Client: The target is a STAS domain-containing protein from Adhaeribacter, possibly just one domain of it: MQIFTRLQKNSYIVALNGKLDTENAVTVQDILLEALLLDTKEVMVDCEGLEDVSPSSLKSFVSTIRNLQQNRIGVVLIGVSQALNELFSVIGLNDFTRRLPSSVLISDDSLVDLYFCEL
The starting design is a 73-residue minibinder: SRRARVLAEVAEVEGRGGDSDEERRRRVRAILDILRRDALAARREVEETGSEEADPDFMFFLALMAQYLAQLQ

Here is the predicted structure of the unmutated complex.
């Protein structure tokens, strides 16, 4: 799993590349929850590189997204594959997230930081 | 039981003929329709009881969906 993060003016952007499983689920959760410490109103999760999600890790992922929403942070999912969207739909993630088909639709007006995490 | 009924429906679809990639994908998609429908039903029942904990049948159907979805990738 490779994780890239960047902070824009209004958005915390987290790109997930690889497989989300029990080995990296806690780290992914911690990275997403950093939004609670940032002065941002939105988290964008770029799933274009997300190849697979274990069922147990999917539950943890949904719980994290719900936590962000409960703290008034909007969540946008980007580039979710058709296969992965079937799982996201069934577990109820579509009820509190917005969708973008591609990361090229992200406004790039003031990119401040870029971080890289390899797991 | 729900799990047993769902597995019987899945087994019926698995037993249909045809070995082409297109025929296999059609069977997989039919199986996914069965699993999605019953996973949503199981989730709805858990929500109606007020429990947010994993329902074993829901988690079983979700795991099986993931396995069949991998066959389409």
């Amino acid at each position: 799993m490779q994780i890239f993060t960047r902070l824009q003016k209004n958005s915390y952007i987290v790109a997930l590349n690889g497989k989300l499983d029990t080995e990296n689920a806690v780290t992914v959760q911690d990275i997403l929850l950093e939004a609670l410490l940032l002065d941002t109103k939105e988290v964008m999760v770029d799933c274009e590189g997300l190849e697979d999600v274990s069922p147990s890790s999917l539950k943890s992922f949904v719980s994290t997204i719900r936590n962000l929403q409960q703290n008034r942070i909007g969540v946008v999912l980007i580039g979710v594959s058709q296969a992965l969207n079937e799982l996201f739909s069934v577990i109820g993630l579509n009820d509190f997230t917005r969708r973008l088909p591609s990361s090229v639709l992200i406004s790039d007006d003031s990119l401040v930081d870029l971080y890289f995490c390899e797991l | 039981s729900r799990r047993a009924r769902v597995l019987a429906e899945v087994a019926e679809v698995e037993g249909r003929g045809g070995d082409s990639d297109e025929e296999r994908r059609r069977r997989v998609r039919a199986i996914l329709d069965i699993l999605r429908r019953d996973a949503l039903a199981a989730r709805r029942e858990v929500e109606e009881t007020g429990s947010e904990e994993a329902d074993p049948d829901f988690m079983f159907f979700l795991a099986l969906m993931a396995q069949y979805l991998a066959q389409l990738q």
Where do they meet?

Consultant: At a mostly helical site, where the target's P55, L87, V90 and I91 offer a nonpolar surface. From binder helix 2, R36 and L40 rest on target V90, whose backbone accepts a hydrogen bond from R43. From helix 3, F58 covers target V90 and I91, M59 and L62 meet target P55, M65 lies against target L87 and V90, and L69 reaches target A83, E86 and L87.

Residues are the binder's unless marked as the target's, and each round is compared with the parent sequence, the best design so far. All structures and outcomes here are computed, not measured.

Client: If we swap in A39G and A66I, does the binder hold on any differently?

Consultant: Yes, its predicted hold is far weaker. A39 only grazes target V90, and A66 target L87. The variant has no reliable placement on the target, so neither mutation can be singled out.

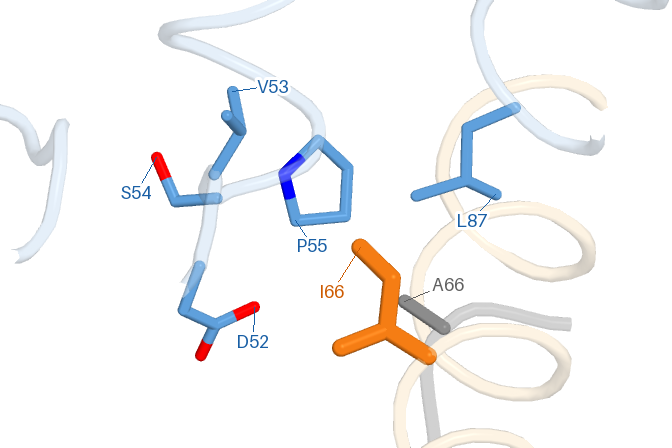
A66I overlaid on the parent's pose near target P55 and L87, with the old side chain gray, the new one orange and target residues blue. Each close-up shows one of several predicted models, with close polar atoms joined by dashes; the discussion ignores those that don't recur across predictions.

Client: Say whether R43Q with A66Q raises binding.

Consultant: It doesn't; predicted binding drops sharply. R43 hydrogen-bonds to the target's V90 backbone and leans on its I91. Glutamine may be too short for that, and at 66 it puts a polar group beside target L87. With no dependable pose, both explanations are inferences.

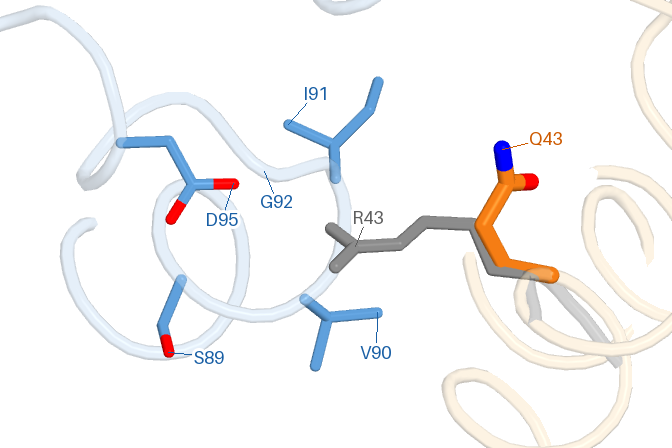
R43Q overlaid on the parent's pose near target V90, I91 and G92.

Client: How does L40I fare against the parent sequence?

Consultant: About equally in the prediction, so it is not adopted. Leucine sits firmly against target V90, whereas isoleucine only brushes it. The site seems to tolerate either nonpolar shape.

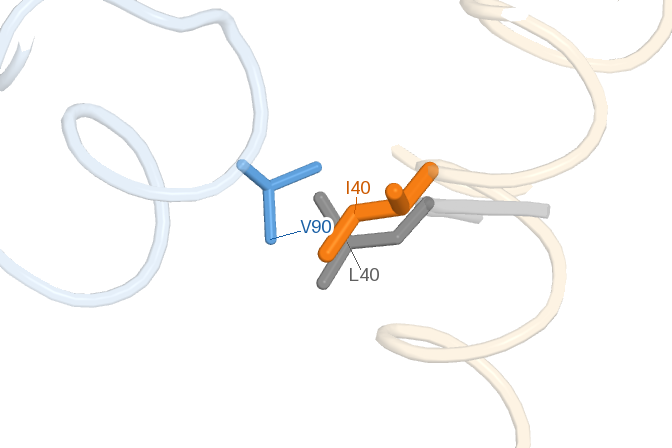
L40I beside target V90.

Client: With R43Y, A54D, A66I and Q73W, is binding tightened or loosened?

Consultant: Greatly loosened, as modelled, and no clear pose emerges. A54, A66 and Q73 make only glancing contact with target K59, L87 and A83, respectively. Replacing the hydrogen-bonding R43 is again a suspect, but any of the four could contribute.

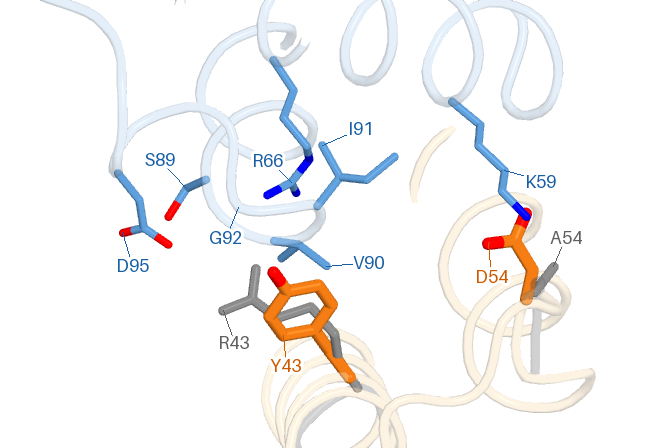
R43Y and A54D overlaid on the parent's pose near target K59, V90 and I91.

Client: Would one expect V28I to bind less well than the parent sequence?

Consultant: No, comparable binding is expected. This helix 2 position makes no consistent target contact with either side chain, and the parent sequence stays.

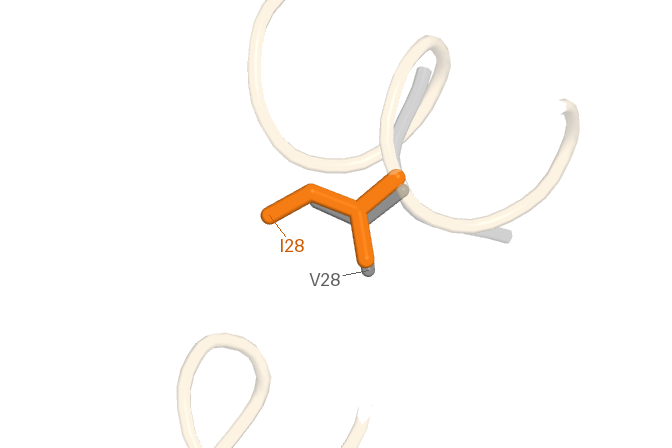
V28I, with no target residue close enough to draw.

Client: L62W: keep or toss?

Consultant: Toss; predicted binding is much worse. L62 rests on target P55, and the variant finds no convincing pose. Tryptophan is also hydrophobic, but its double ring is probably too bulky here.

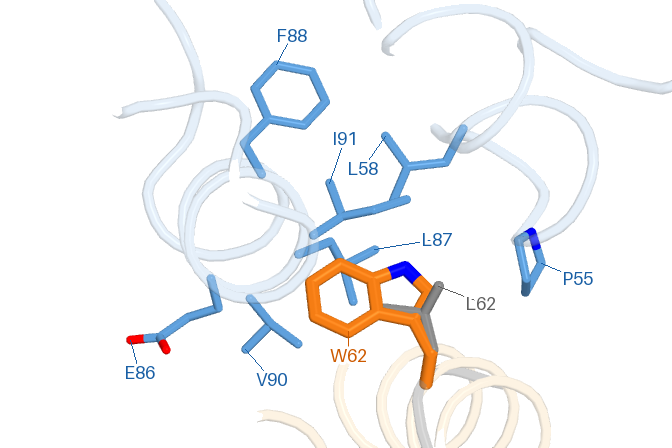
L62W overlaid on the parent's pose among target P55, L58, L87 and I91.

Client: Do E22A, E23S, A39G and F58L together change the binder's hold?

Consultant: Yes, it is predicted to hold better, and this becomes the parent sequence. Positions 22 and 23 have no stable target contact before or after, and G39 grazes target V90 as alanine does. Binder L58 only skims target V90, giving up phenylalanine's packing on target V90 and I91.

Elsewhere, R43 gains contact with target G92 and A54 with target K59, while L62 leaves target P55 and E47 nears the similarly charged target D95. The smaller residue at 58 may let the helices settle differently, but no mutation earns the credit alone.

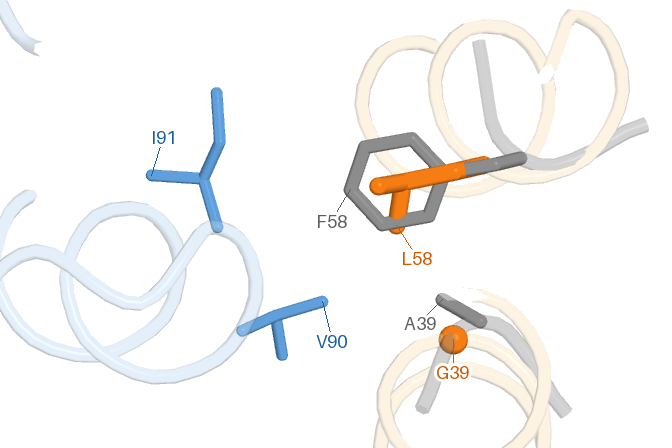
F58L and A39G near target V90 and I91.

Client: Say whether S20T, D38Y, G39L and L64I raise binding.

Consultant: They don't; computed binding falls steeply, with no trustworthy pose. Of the replaced residues, only G39 touches the target, lightly, at its V90. Leucine could crowd that approach, though the other mutations might disturb the binder itself.

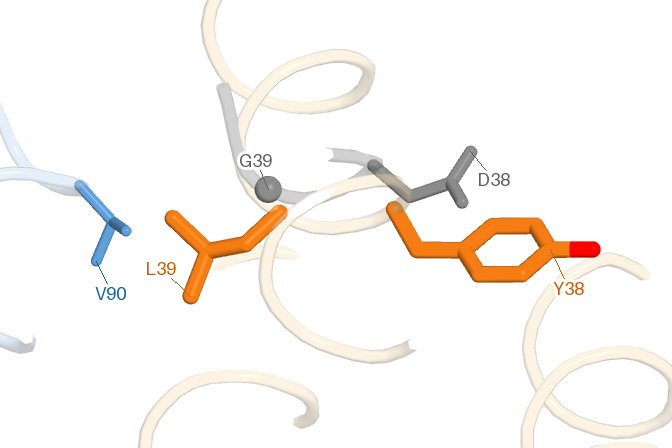
G39L and D38Y near target V90.

Client: Briefly, how does A66I fare alone?

Consultant: Better, by prediction, and it joins the parent sequence. Where alanine scarcely reaches target L87, isoleucine packs against both target P55 and L87, plausibly filling a nonpolar gap. R29 also gains a salt bridge to target E86, while L69 loses its contact there.

A39G and A66I are now both present, although that pair does badly in the first round. Their effect evidently depends on the background, which now includes E22A, E23S and F58L.

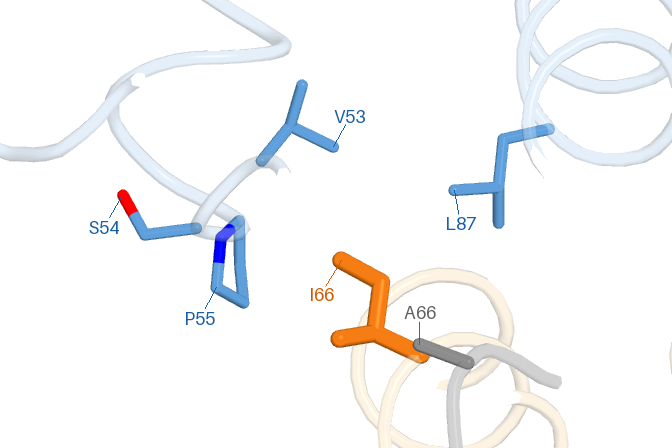
A66I beside target S54, P55 and L87.

Client: Do L40G and L58I tighten or loosen binding?

Consultant: They loosen it considerably in the model. Position 40 goes from packing on target V90 to hardly touching it, and binder position 58 loses its faint contact with that valine. Glycine removes a nonpolar side chain and may destabilize helix 2, though its effect is not isolated.

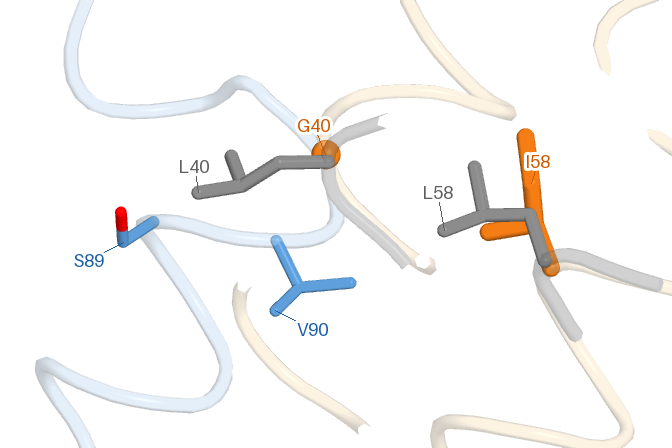
L40G and L58I near target S89 and V90.

Client: Would one anticipate weaker binding from L69D?

Consultant: Yes, far weaker binding is predicted. L69 lies against target A83 and L87, and the variant cannot be placed reliably. Aspartate likely suits those nonpolar neighbours poorly and may be repelled by target E86.

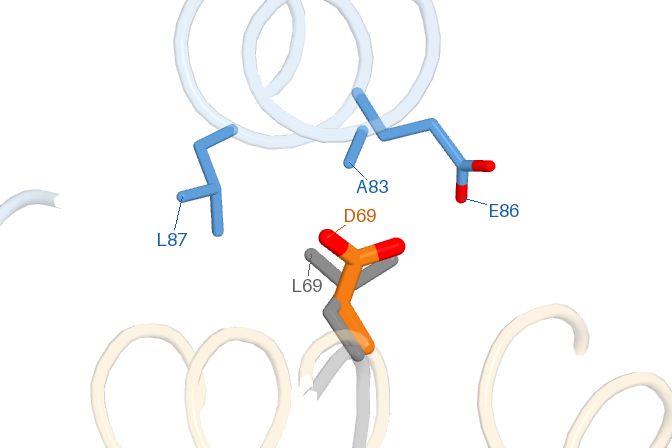
L69D overlaid on the parent's pose near target A83, E86 and L87.

Client: Keep or toss L62R?

Consultant: Toss; modelled binding worsens greatly. In this parent sequence, L62 nestles among target L58, L87, V90 and I91. Arginine yields no credible pose, probably because burying a long, charged side chain there is costly.

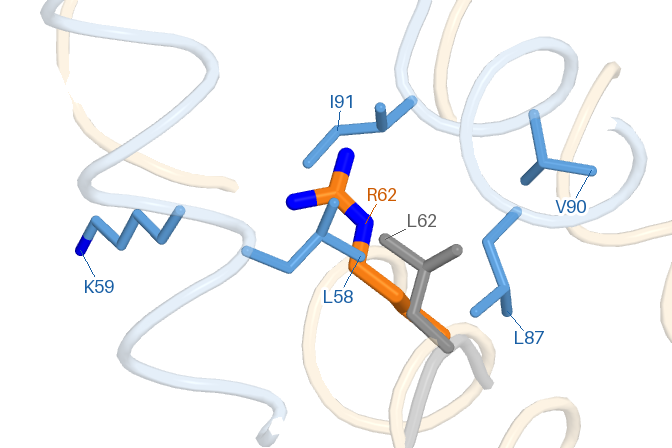
L62R overlaid on the parent's pose among target L58, L87, V90 and I91.

Client: If we swap in R36K and L62K, does the hold change?

Consultant: Yes, the predicted hold is much poorer, and the pose is uncertain. R36K keeps the charge of a residue lying on target V90, while L62K puts charge into the same hydrophobic cluster as L62R. That makes L62K the likelier cause, without clearing R36K.

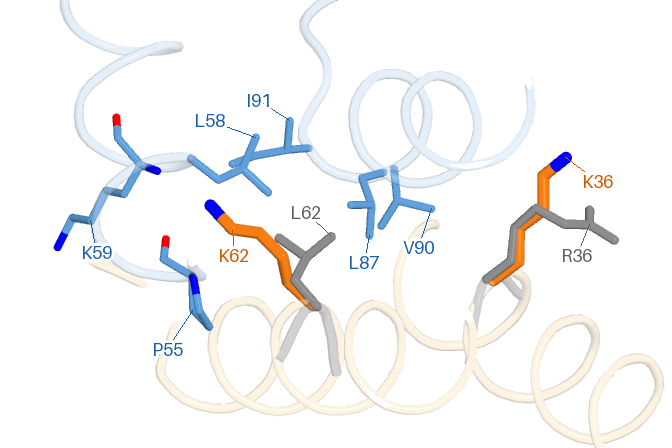
L62K and R36K overlaid on the parent's pose near target L58, L87, V90 and I91.

Client: Say whether L40I with P56A raises binding.

Consultant: It does in the prediction, and both enter the parent sequence. I40 packs against target V90 as leucine does, and position 56 has no lasting target contact either way. D55 gains a salt bridge to target K59, and L69 regains target E86. The salt bridges from R29 to target E86 and R43 to target D95 disappear, as does A63's packing on target P55.

Since L40I alone is neutral earlier, P56A may be helping by adjusting the start of helix 3, but the background differs, so that is uncertain.

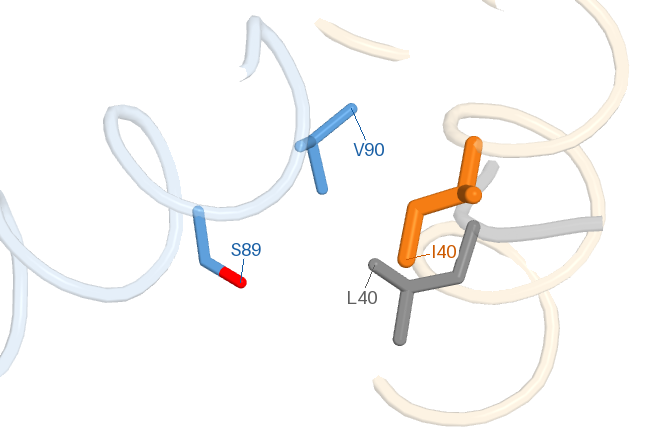
L40I beside target S89 and V90.

Client: How does S23E with M65F fare?

Consultant: Far worse, as computed. Position 23 stays off the interface, and F65 meets target E86, L87 and V90 just as methionine does. R29 recovers its salt bridge to target E86, but L69 loses target E86 and L87. The rigid ring may push that part of helix 3 away, though S23E could also matter.

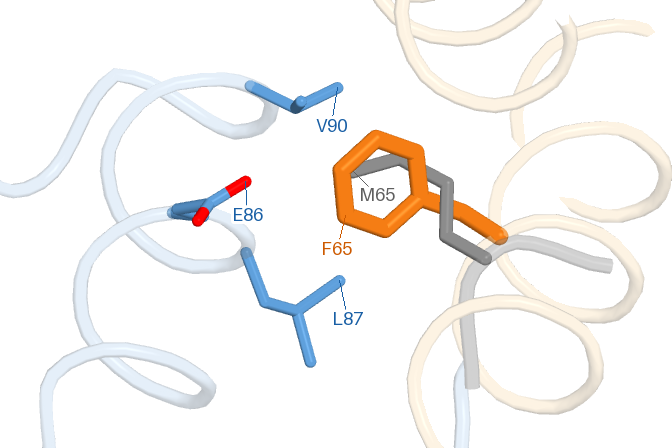
M65F against target E86, L87 and V90.

Client: With L58F, L62F, A63E and L69M, is binding tighter or looser?

Consultant: Much looser, the model suggests, with no settled pose. In the parent sequence, L62 packs against target P55 and V90, and L69 against target A83, E86 and L87. Binder L58 skims target V90 and I91, and A63 skims target P55. Two added rings may overcrowd the interface, and glutamate may suit that proline poorly, but the causes cannot be separated.

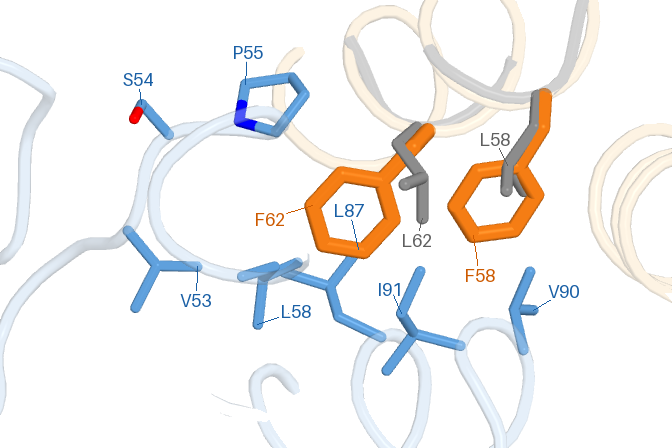
L62F and L58F overlaid on the parent's pose near target P55, L87, V90 and I91.

Client: Would one expect L69F to bind less well than the parent sequence?

Consultant: No, similar binding is expected, and the parent sequence stays. Phenylalanine keeps leucine's contacts with target A83, E86 and L87, suggesting room for a ring here. R29 gains a salt bridge to target E86 and R43 a hydrogen bond to the target's S89 backbone, without evident benefit.

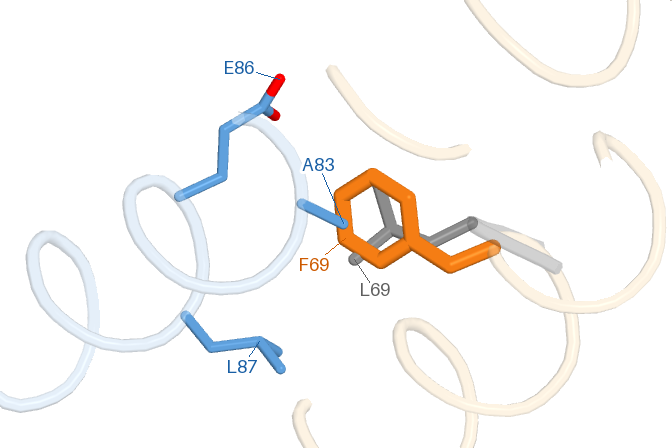
L69F against target A83, E86 and L87.

Client: Which design is best overall?

Consultant: The one carrying E22A, E23S, A39G, L40I, P56A, F58L and A66I. It has a confidently modelled interface and is predicted to bind far better than the start: SRRARVLAEVAEVEGRGGDSDASRRRRVRAILDILRRDGIAARREVEETGSEEADADLMFFLALMIQYLAQLQ

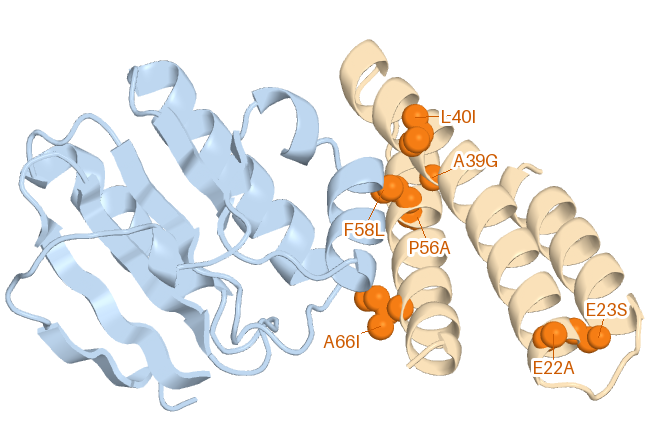
The final complex, with the target pale blue, the binder pale orange and side chains that differ from the start as orange spheres.

Client: What does this target want from a binder?

Consultant: The predictions favor medium-sized nonpolar side chains over target P55, L87 and V90, supplied by I40, M59, L62, M65, I66 and L69. Position 40 accepts leucine or isoleucine, and 69 leucine or phenylalanine. Isoleucine at 66 helps in the background that includes binder L58.

Around that core, the favored design has R36 lying on target V90, R43 hydrogen-bonding to that valine's backbone, and D55 pairing with target K59.

The predictions most clearly disfavor arginine or tryptophan at 62 and aspartate at 69. On the weaker evidence of combined mutations, they also discourage replacing R43, or putting leucine at 39, glycine at 40, lysine at 62, or phenylalanine at 62 or 65.